# Side-chain replacements in a nanobody against a DUF6673 protein

The nanobody covered a mostly helical surface of a DUF6673 family protein from Faecalitalea cylindroides, where hydrophobic side chains lay among polar and charged ones. Every structure and binding outcome described here was computed, not measured.

Target sequence: MKTKINGKNISFNMYDMKDAKKYEDALKVLSEEEQAIQSSVAKMEDEEISMFVFLEKQINMIKKFFISTTGVDVIGDCTDLLAAREMYDQLLKAIKSDQKKIAPFSTKRIH

Starting nanobody: QVQLQESGGGLVQPGGSLRLSCAASGTGSSLLSVGWYRQAPGKERELVASIFLLGTIKYAESVEGRFTISRDNVKNTLYLQMNSLKPEDTAMYYCRDYYSNSWGQGTQVTVSS

Modelled complex:
Amino acid sequence: MKTKINGKNISFNMYDMKDAKKYEDALKVLSEEEQAIQSSVAKMEDEEISMFVFLEKQINMIKKFFISTTGVDVIGDCTDLLAAREMYDQLLKAIKSDQKKIAPFSTKRIH
Amino acid sequence: QVQLQESGGGLVQPGGSLRLSCAASGTGSSLLSVGWYRQAPGKERELVASIFLLGTIKYAESVEGRFTISRDNVKNTLYLQMNSLKPEDTAMYYCRDYYSNSWGQGTQVTVSS
């Protein structure tokens, strides 16, 4: 798949074992990081959370995901969490759309 | 300012089910990073389930496999589907928006024979 997100060219091939592994590993790390941020928020006893730290951690989490999957720092200088989330959604949509183009038909058609 | 309103609580027998809802309104009322909490009489408020910005979900160990958190960003509503309810699940249930640190007023769930 080839697409452009935040003005940056991205190529990713879900049918390449190297790229598929990068994606699977990156999703696991993303899930672990988001859960860690959640535990920090949920355990704040005074219910005061530094908004800057909360936003920074989430933007950095998304930045790491892009670098791990695509090798490109798509987030760059973005400081807007909702914009970063939109870029993340664009990547997932592009990957899912590319998977639909090549429906699995090999072994099922033989058997 | 985010305003949260829970509903769906009630009296149910052990093994029964309830679906809680939390409707959000007001400025900045997108349910992007949110959770359900509960407080039983004589106990501290505890986290039940969270769903975060990117859709990662975490449950308290005591409810995992029985409860399902979800959200509808179009309706701006957070849900908690509670199945296989036990007397130990009896509590006041609250929703919380993590960005605004806003809480709802709560909805009572009572599980009794």

Residues are numbered sequentially along each chain, not by an antibody scheme. Each mutant was compared with the parent sequence, meaning the best design up to that point.

## 1. T56S

T56S left predicted affinity essentially unchanged, and the parent sequence was kept. In the binder's CDR2, Thr56 had rested against target Ser31 and Glu34, hydrogen-bonding to Glu34 through both backbone and side chain. Serine kept only the side-chain bond, which apparently sufficed.

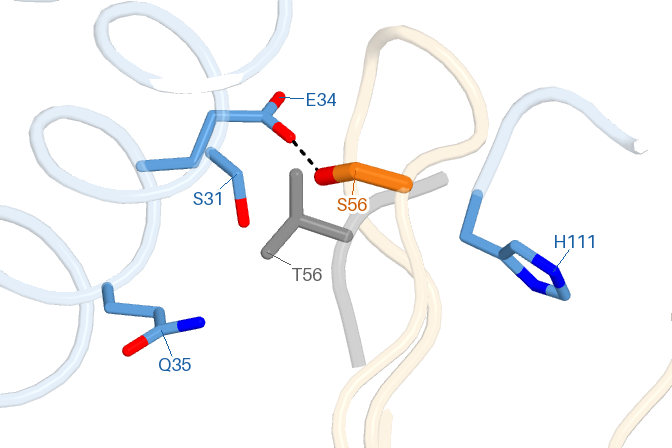
T56S near target Ser31, Glu34 and Gln35, with the old side chain gray, the new one orange and target residues blue. The close-ups each come from a single predicted structure, whose polar contacts are dashed; the text goes by what most predictions agree on, which may be fewer bonds.

## 2. N101S

Predicted affinity was about the same with N101S, which was not adopted. Neither asparagine nor serine at this CDR3 position made a lasting contact with the target.

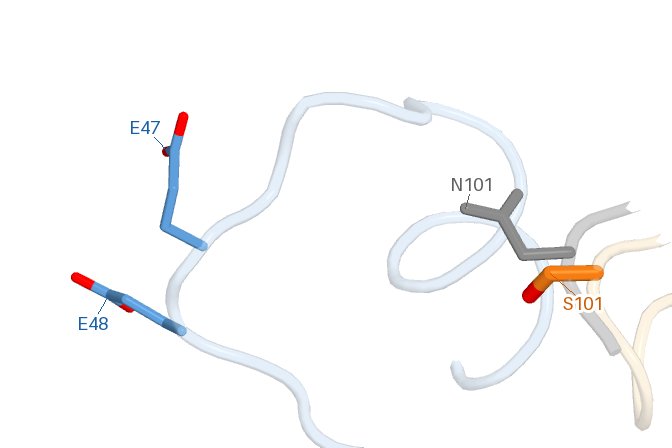
N101S near target Glu47 and Glu48.

## 3. K58Q

K58Q gave higher predicted affinity and became the parent sequence. Like lysine, the CDR2 glutamine hydrogen-bonded to target Ser39, but it also lay against Gln35. Binder Tyr37 gained a hydrogen bond to the backbone of target Ala42, a residue that binder Tyr98 now touched too. A shorter, neutral amide may have fitted this uncharged polar patch better.

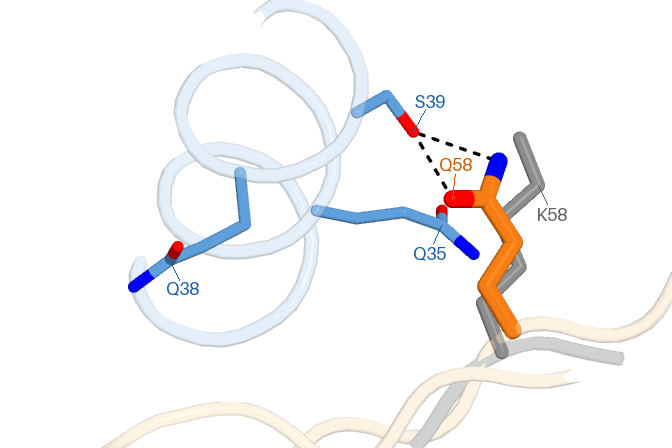
K58Q with target Gln35, Gln38 and Ser39.

## 4. L53R/Q58E/R96Y/Y98M

With L53R/Q58E/R96Y/Y98M, predicted affinity was far lower, and no reliable binding arrangement emerged. In the parent sequence, binder Leu53 had leaned on target Leu81 and Arg85, and binder Gln58, Arg96 and Tyr98 had met the target between Gln35 and Ala42. An arginine beside Arg85 could have been repelled, but no replacement was isolated.

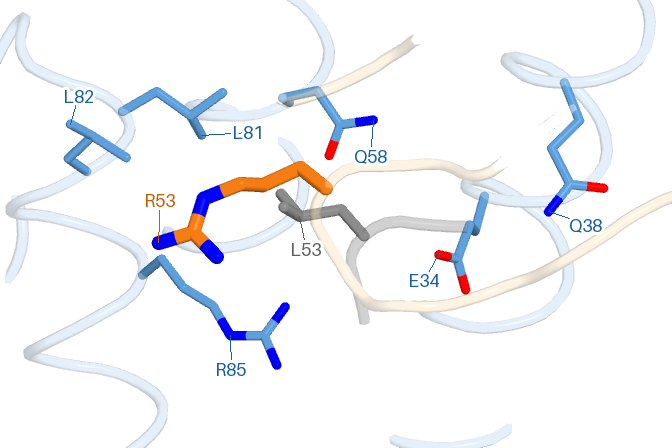
L53R with target Glu34, Leu81 and Arg85.

## 5. F52H/L53Q/L54Y/Y99L

F52H/L53Q/L54Y/Y99L also had much lower predicted affinity, and the nanobody could not be placed with confidence. Three consecutive hydrophobic CDR2 residues had become more polar, among them Leu54, which had nestled among target Leu30, Met61, Ile62 and Tyr88. This plausibly disrupted the nonpolar packing, although individual effects could not be separated.

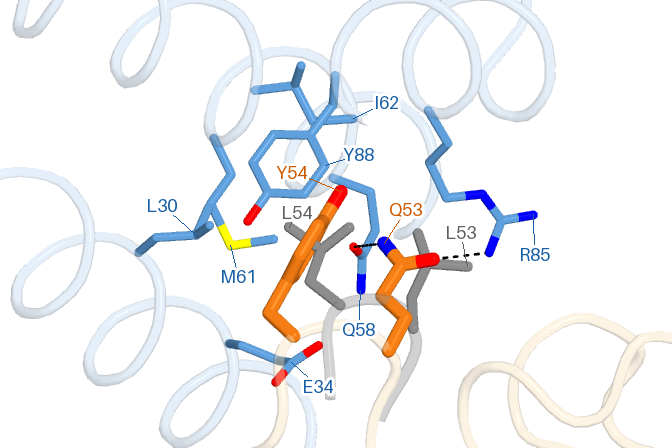
L54Y and L53Q with target Leu30, Glu34, Met61, Ile62, Arg85 and Tyr88.

## 6. L32F/S33N/I57V/Y99N

Predicted affinity was lower for L32F/S33N/I57V/Y99N. In CDR1, Phe32 made fuller contact with target Leu82 and Arg85, while Asn33 kept serine's hydrogen bond to target Gln38 and also reached target Gln58 and Phe54. However, binder Val57 and Phe52 lost touch with target Gln35, and Asn99 gave up tyrosine's contact with target Leu55. The cause remained unresolved.

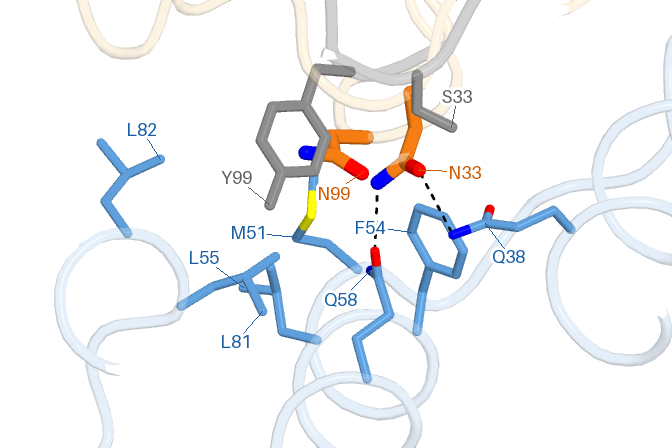
Y99N and S33N with target Gln38, Phe54, Leu55 and Gln58.

## 7. S33N

S33N alone produced higher predicted affinity and was carried forward. The longer side chain traded serine's hydrogen bond to target Gln38 for one to target Gln58, and it settled against target Phe54. Binder Ser50 took over the bond to Gln38, and binder Phe52 gained target Ile37 and Val41. These gains evidently outweighed contacts lost by binder Phe52, Arg96 and Tyr98. The previous mutant had therefore probably suffered from its other replacements.

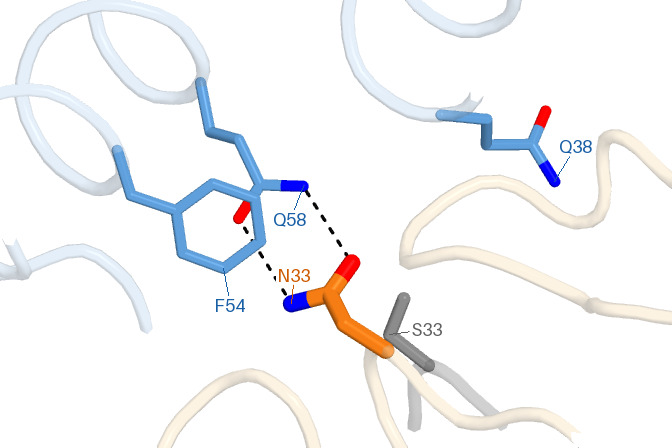
S33N with target Gln38, Phe54 and Gln58.

## 8. N101G

N101G resulted in lower predicted affinity. Binder Asn101 had only grazed target Glu47 and Ile49, and glycine made no stable contact. So small a loss explained little; since serine had been tolerated earlier, glycine may have made CDR3 too flexible.

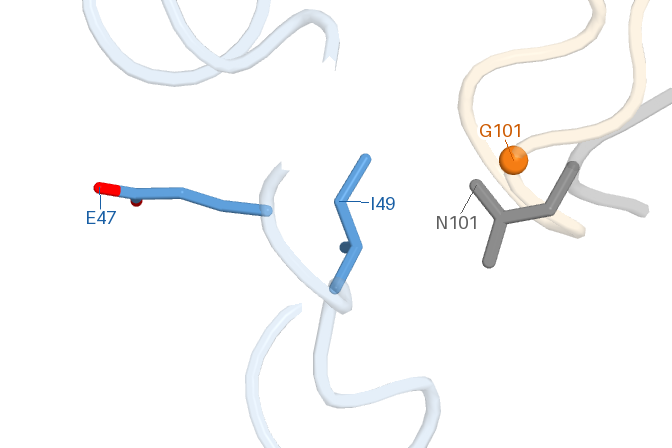
N101G near target Glu47 and Ile49.

## 9. N33I

Predicted affinity was also lower with N33I. Isoleucine still touched target Phe54 but could not hydrogen-bond to target Gln58, and binder Thr56 and Gln58 each lost a hydrogen bond nearby. Hydrophobic contact alone seemed a poor substitute for the amide.

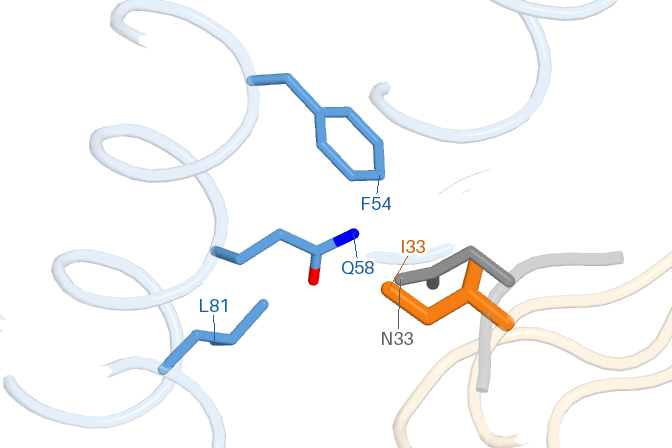
N33I with target Phe54, Gln58 and Leu81.

## 10. G55F

For G55F, predicted affinity was far lower. Binder Gly55 in CDR2 had just brushed target Glu34, whereas phenylalanine lay against target Arg85. The new contact did not explain the loss, though a rigid ring may have distorted the loop.

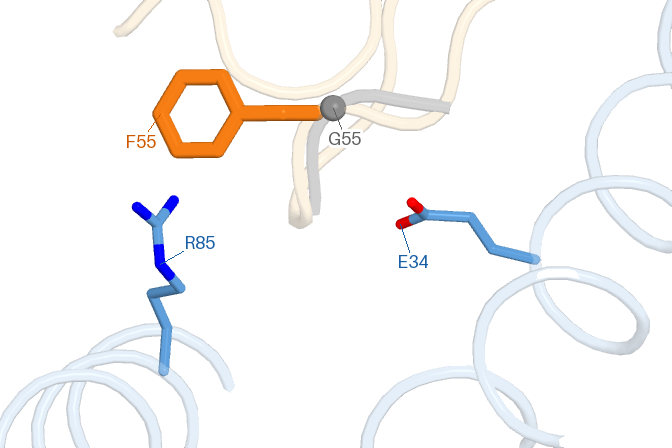
G55F with target Glu34 and Arg85.

## 11. Y99K

Y99K led to much lower predicted affinity, with no dependable model of the complex. Binder Tyr99 in CDR3 had rested on target Leu55, close to Met51, Phe54 and Leu81. Burying a positive charge in this hydrophobic patch was probably costly.

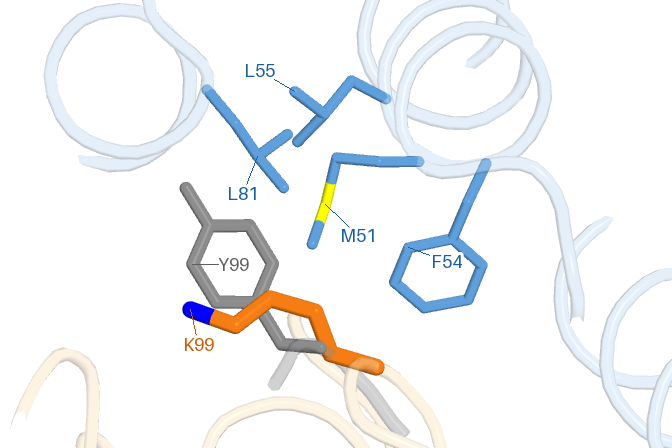
Y99K with target Met51, Phe54, Leu55 and Leu81.

## 12. Y99V

Y99V made little difference to predicted affinity, so the parent sequence stayed. Valine touched target Phe54 instead of Leu55. The patch apparently accepted a small, uncharged side chain as readily as an aromatic ring.

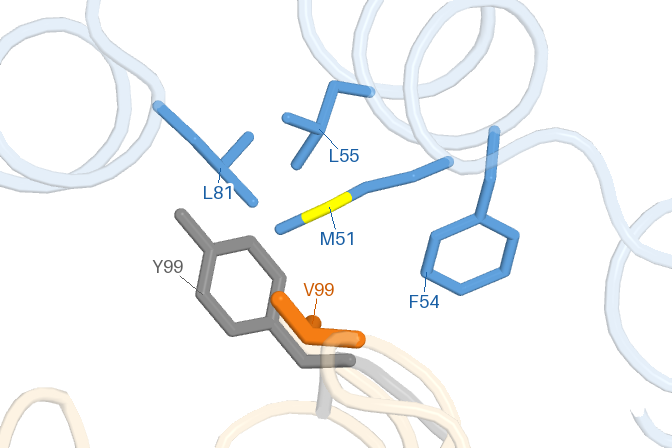
Y99V with target Met51, Phe54, Leu55 and Leu81.

## 13. F52Y/L54F/Y98F/N101K

Predicted affinity was far lower for F52Y/L54F/Y98F/N101K. Binder Tyr52 lacked phenylalanine's contacts with target Ile37 and Phe54. Binder Phe54 kept leucine's partners and added target Ile62, Phe98 stayed on target Val41, and Lys101 found no partner. Binder Ser50 and Leu53 also lost their links to target Gln38 and Leu81, respectively. Larger CDR2 side chains may have unsettled the fit, but neither was tested alone.

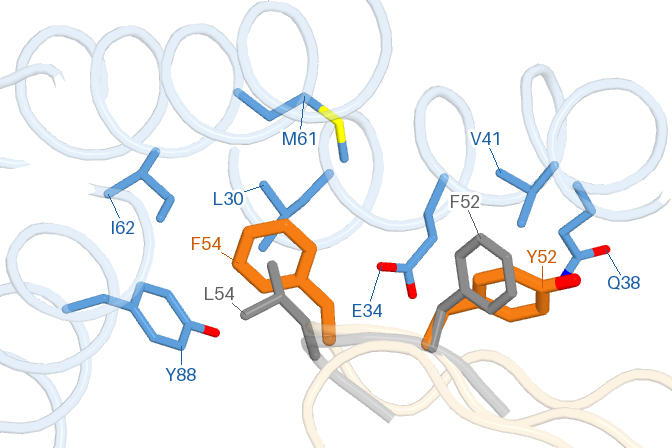
L54F and F52Y with target Leu30, Glu34, Gln38, Val41, Met61, Ile62 and Tyr88.

## 14. T56S/Q58E/Y99T/N101G

T56S/Q58E/Y99T/N101G had lower predicted affinity. Binder Ser56 and Glu58 retained hydrogen bonds to target Glu34 and Ser39, respectively, but both lost Gln35 and Gln38. Thr99 only skimmed the hydrophobic patch, and Gly101 made no persistent contact. The thinner polar network may have contributed, as may N101G, which had been unfavorable alone.

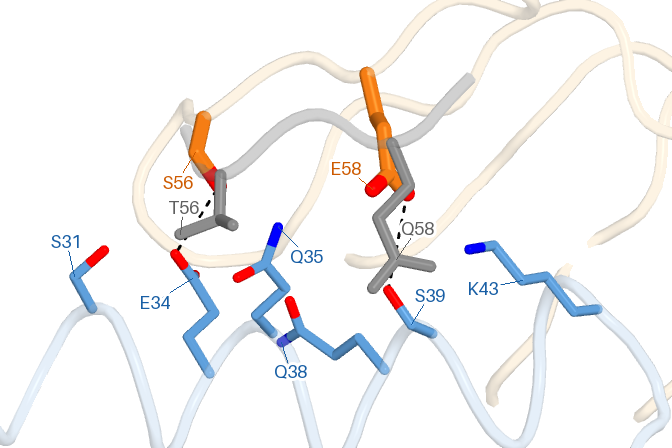
T56S and Q58E with target Glu34, Gln35, Gln38 and Ser39.

## 15. S29A/T56S/Y99T/N101G

With S29A/T56S/Y99T/N101G, predicted affinity was much lower. Binder position 29 in CDR1 stayed clear of the target, Thr99 again touched only lightly, and Gly101 had no partner. Ser56 hydrogen-bonded to target Glu34 and Gln38 but lacked threonine's backbone bonds. Binder Tyr37 and Ser50 lost their hydrogen bonds to target Ala42 and Gln38. These changes did not clearly account for so large a drop.

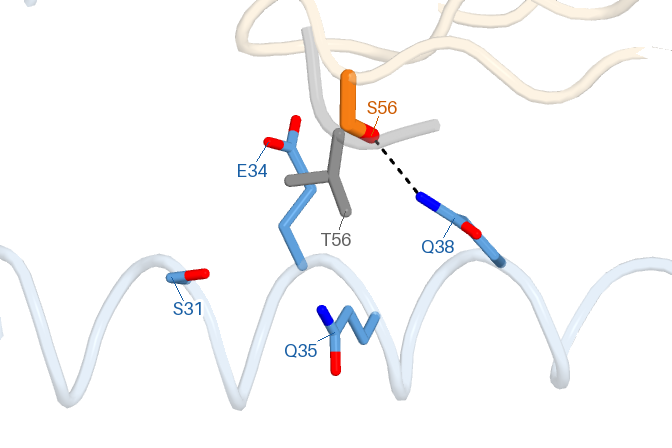
T56S with target Ser31, Glu34, Gln35 and Gln38.

## 16. S29A/G55K/T56S/Y99T

S29A/G55K/T56S/Y99T gave higher predicted affinity and became the parent sequence. Binder Ala29 made no steady contact, Lys55 only brushed target Glu34, and Thr99 skimmed the hydrophobic patch. Ser56 preserved the backbone bonds to target Glu34 and Gln38. The clearest gains involved target Asp46, which formed a salt bridge with binder Arg96 and a backbone hydrogen bond with binder Asn101.

This mutant differed from the previous one both in gaining Lys55 and in keeping Asn101, so neither could take sole credit. Unlike phenylalanine, a flexible, positive lysine may have suited the vicinity of Glu34.

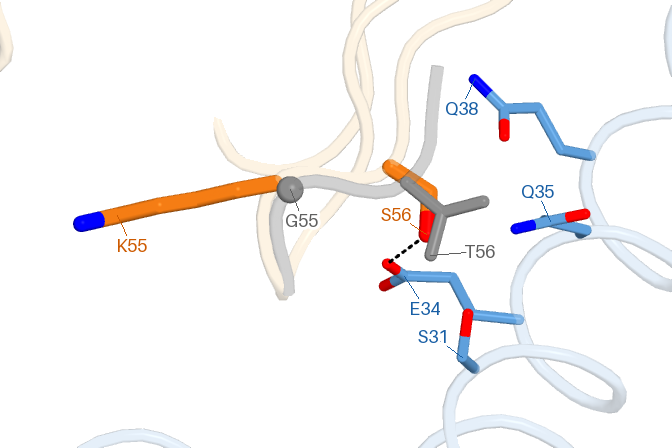
T56S and G55K with target Ser31, Glu34, Gln35 and Gln38.

## 17. N33D

Predicted affinity was far lower with N33D, and the model found no convincing placement. Binder Asn33 had touched target Phe54 and hydrogen-bonded to target Gln58. Aspartate has nearly the same shape, so the likely problems were a buried negative charge and the loss of the amide's hydrogen-bond donor.

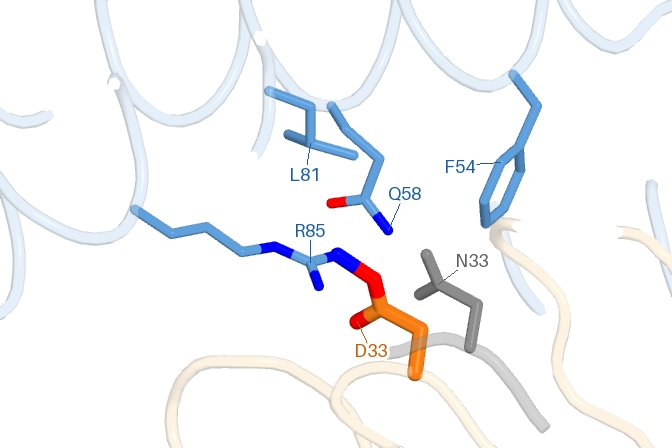
N33D with target Phe54, Gln58, Leu81 and Arg85.

## 18. I51Y

I51Y gave lower predicted affinity and was not kept. Both side chains at this CDR2 position made only marginal contact with target Gln38, which left the result unexplained. The ring may have disturbed the nanobody's own packing.

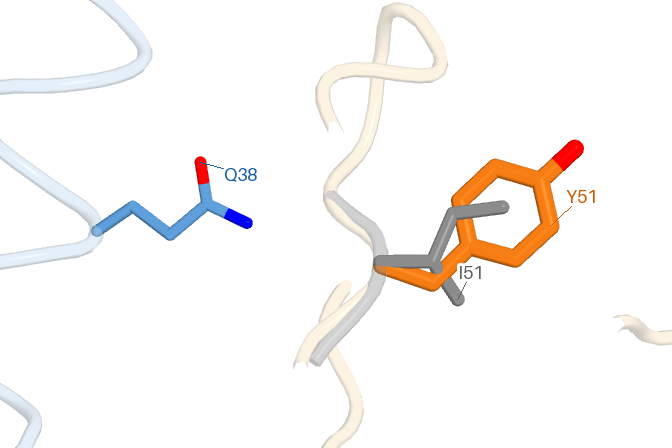
I51Y near target Gln38.

## What the predictions favored

The best design was mutant 16, carrying S29A/S33N/G55K/T56S/K58Q/Y99T. Its interface was modelled with confidence, and its predicted affinity was far higher than that of the starting nanobody.

Final nanobody: QVQLQESGGGLVQPGGSLRLSCAASGTGASLLNVGWYRQAPGKERELVASIFLLKSIQYAESVEGRFTISRDNVKNTLYLQMNSLKPEDTAMYYCRDYTSNSWGQGTQVTVSS

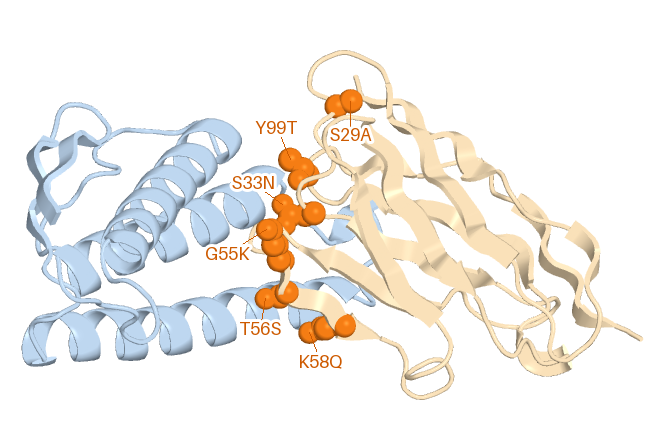
The final complex, with the target pale blue, the binder pale orange and side chains that differ from the start shown as orange spheres.

CDR2 carried much of the modelled interface. Binder Phe52 covered target Ile37, Val41 and Phe54, Leu53 lay against Leu81 and Arg85, and Leu54 met Leu30, Met61 and Tyr88. The predictions favored keeping these hydrophobic residues, although they were only ever replaced in combinations. Target Glu34 anchored the loop through backbone hydrogen bonds with binder residues 53, 54 and 56, and either serine or threonine served at 56.

Neutral amides were favored at two binder positions: Asn33, facing target Phe54 and Gln58, and Gln58, facing target Gln35, Gln38 and Ser39. In CDR3, Tyr98 covered target Val41 and Phe54, while Arg96 and Asn101 engaged target Asp46. Binder position 99 accepted uncharged tyrosine or valine, and threonine in the final combination.

The predictions argued against charge beside the hydrophobic patch around target Phe54, whether aspartate at binder position 33 or lysine at 99. They also disfavored isoleucine at 33, aromatic rings at 51 and 55, and glycine at 101.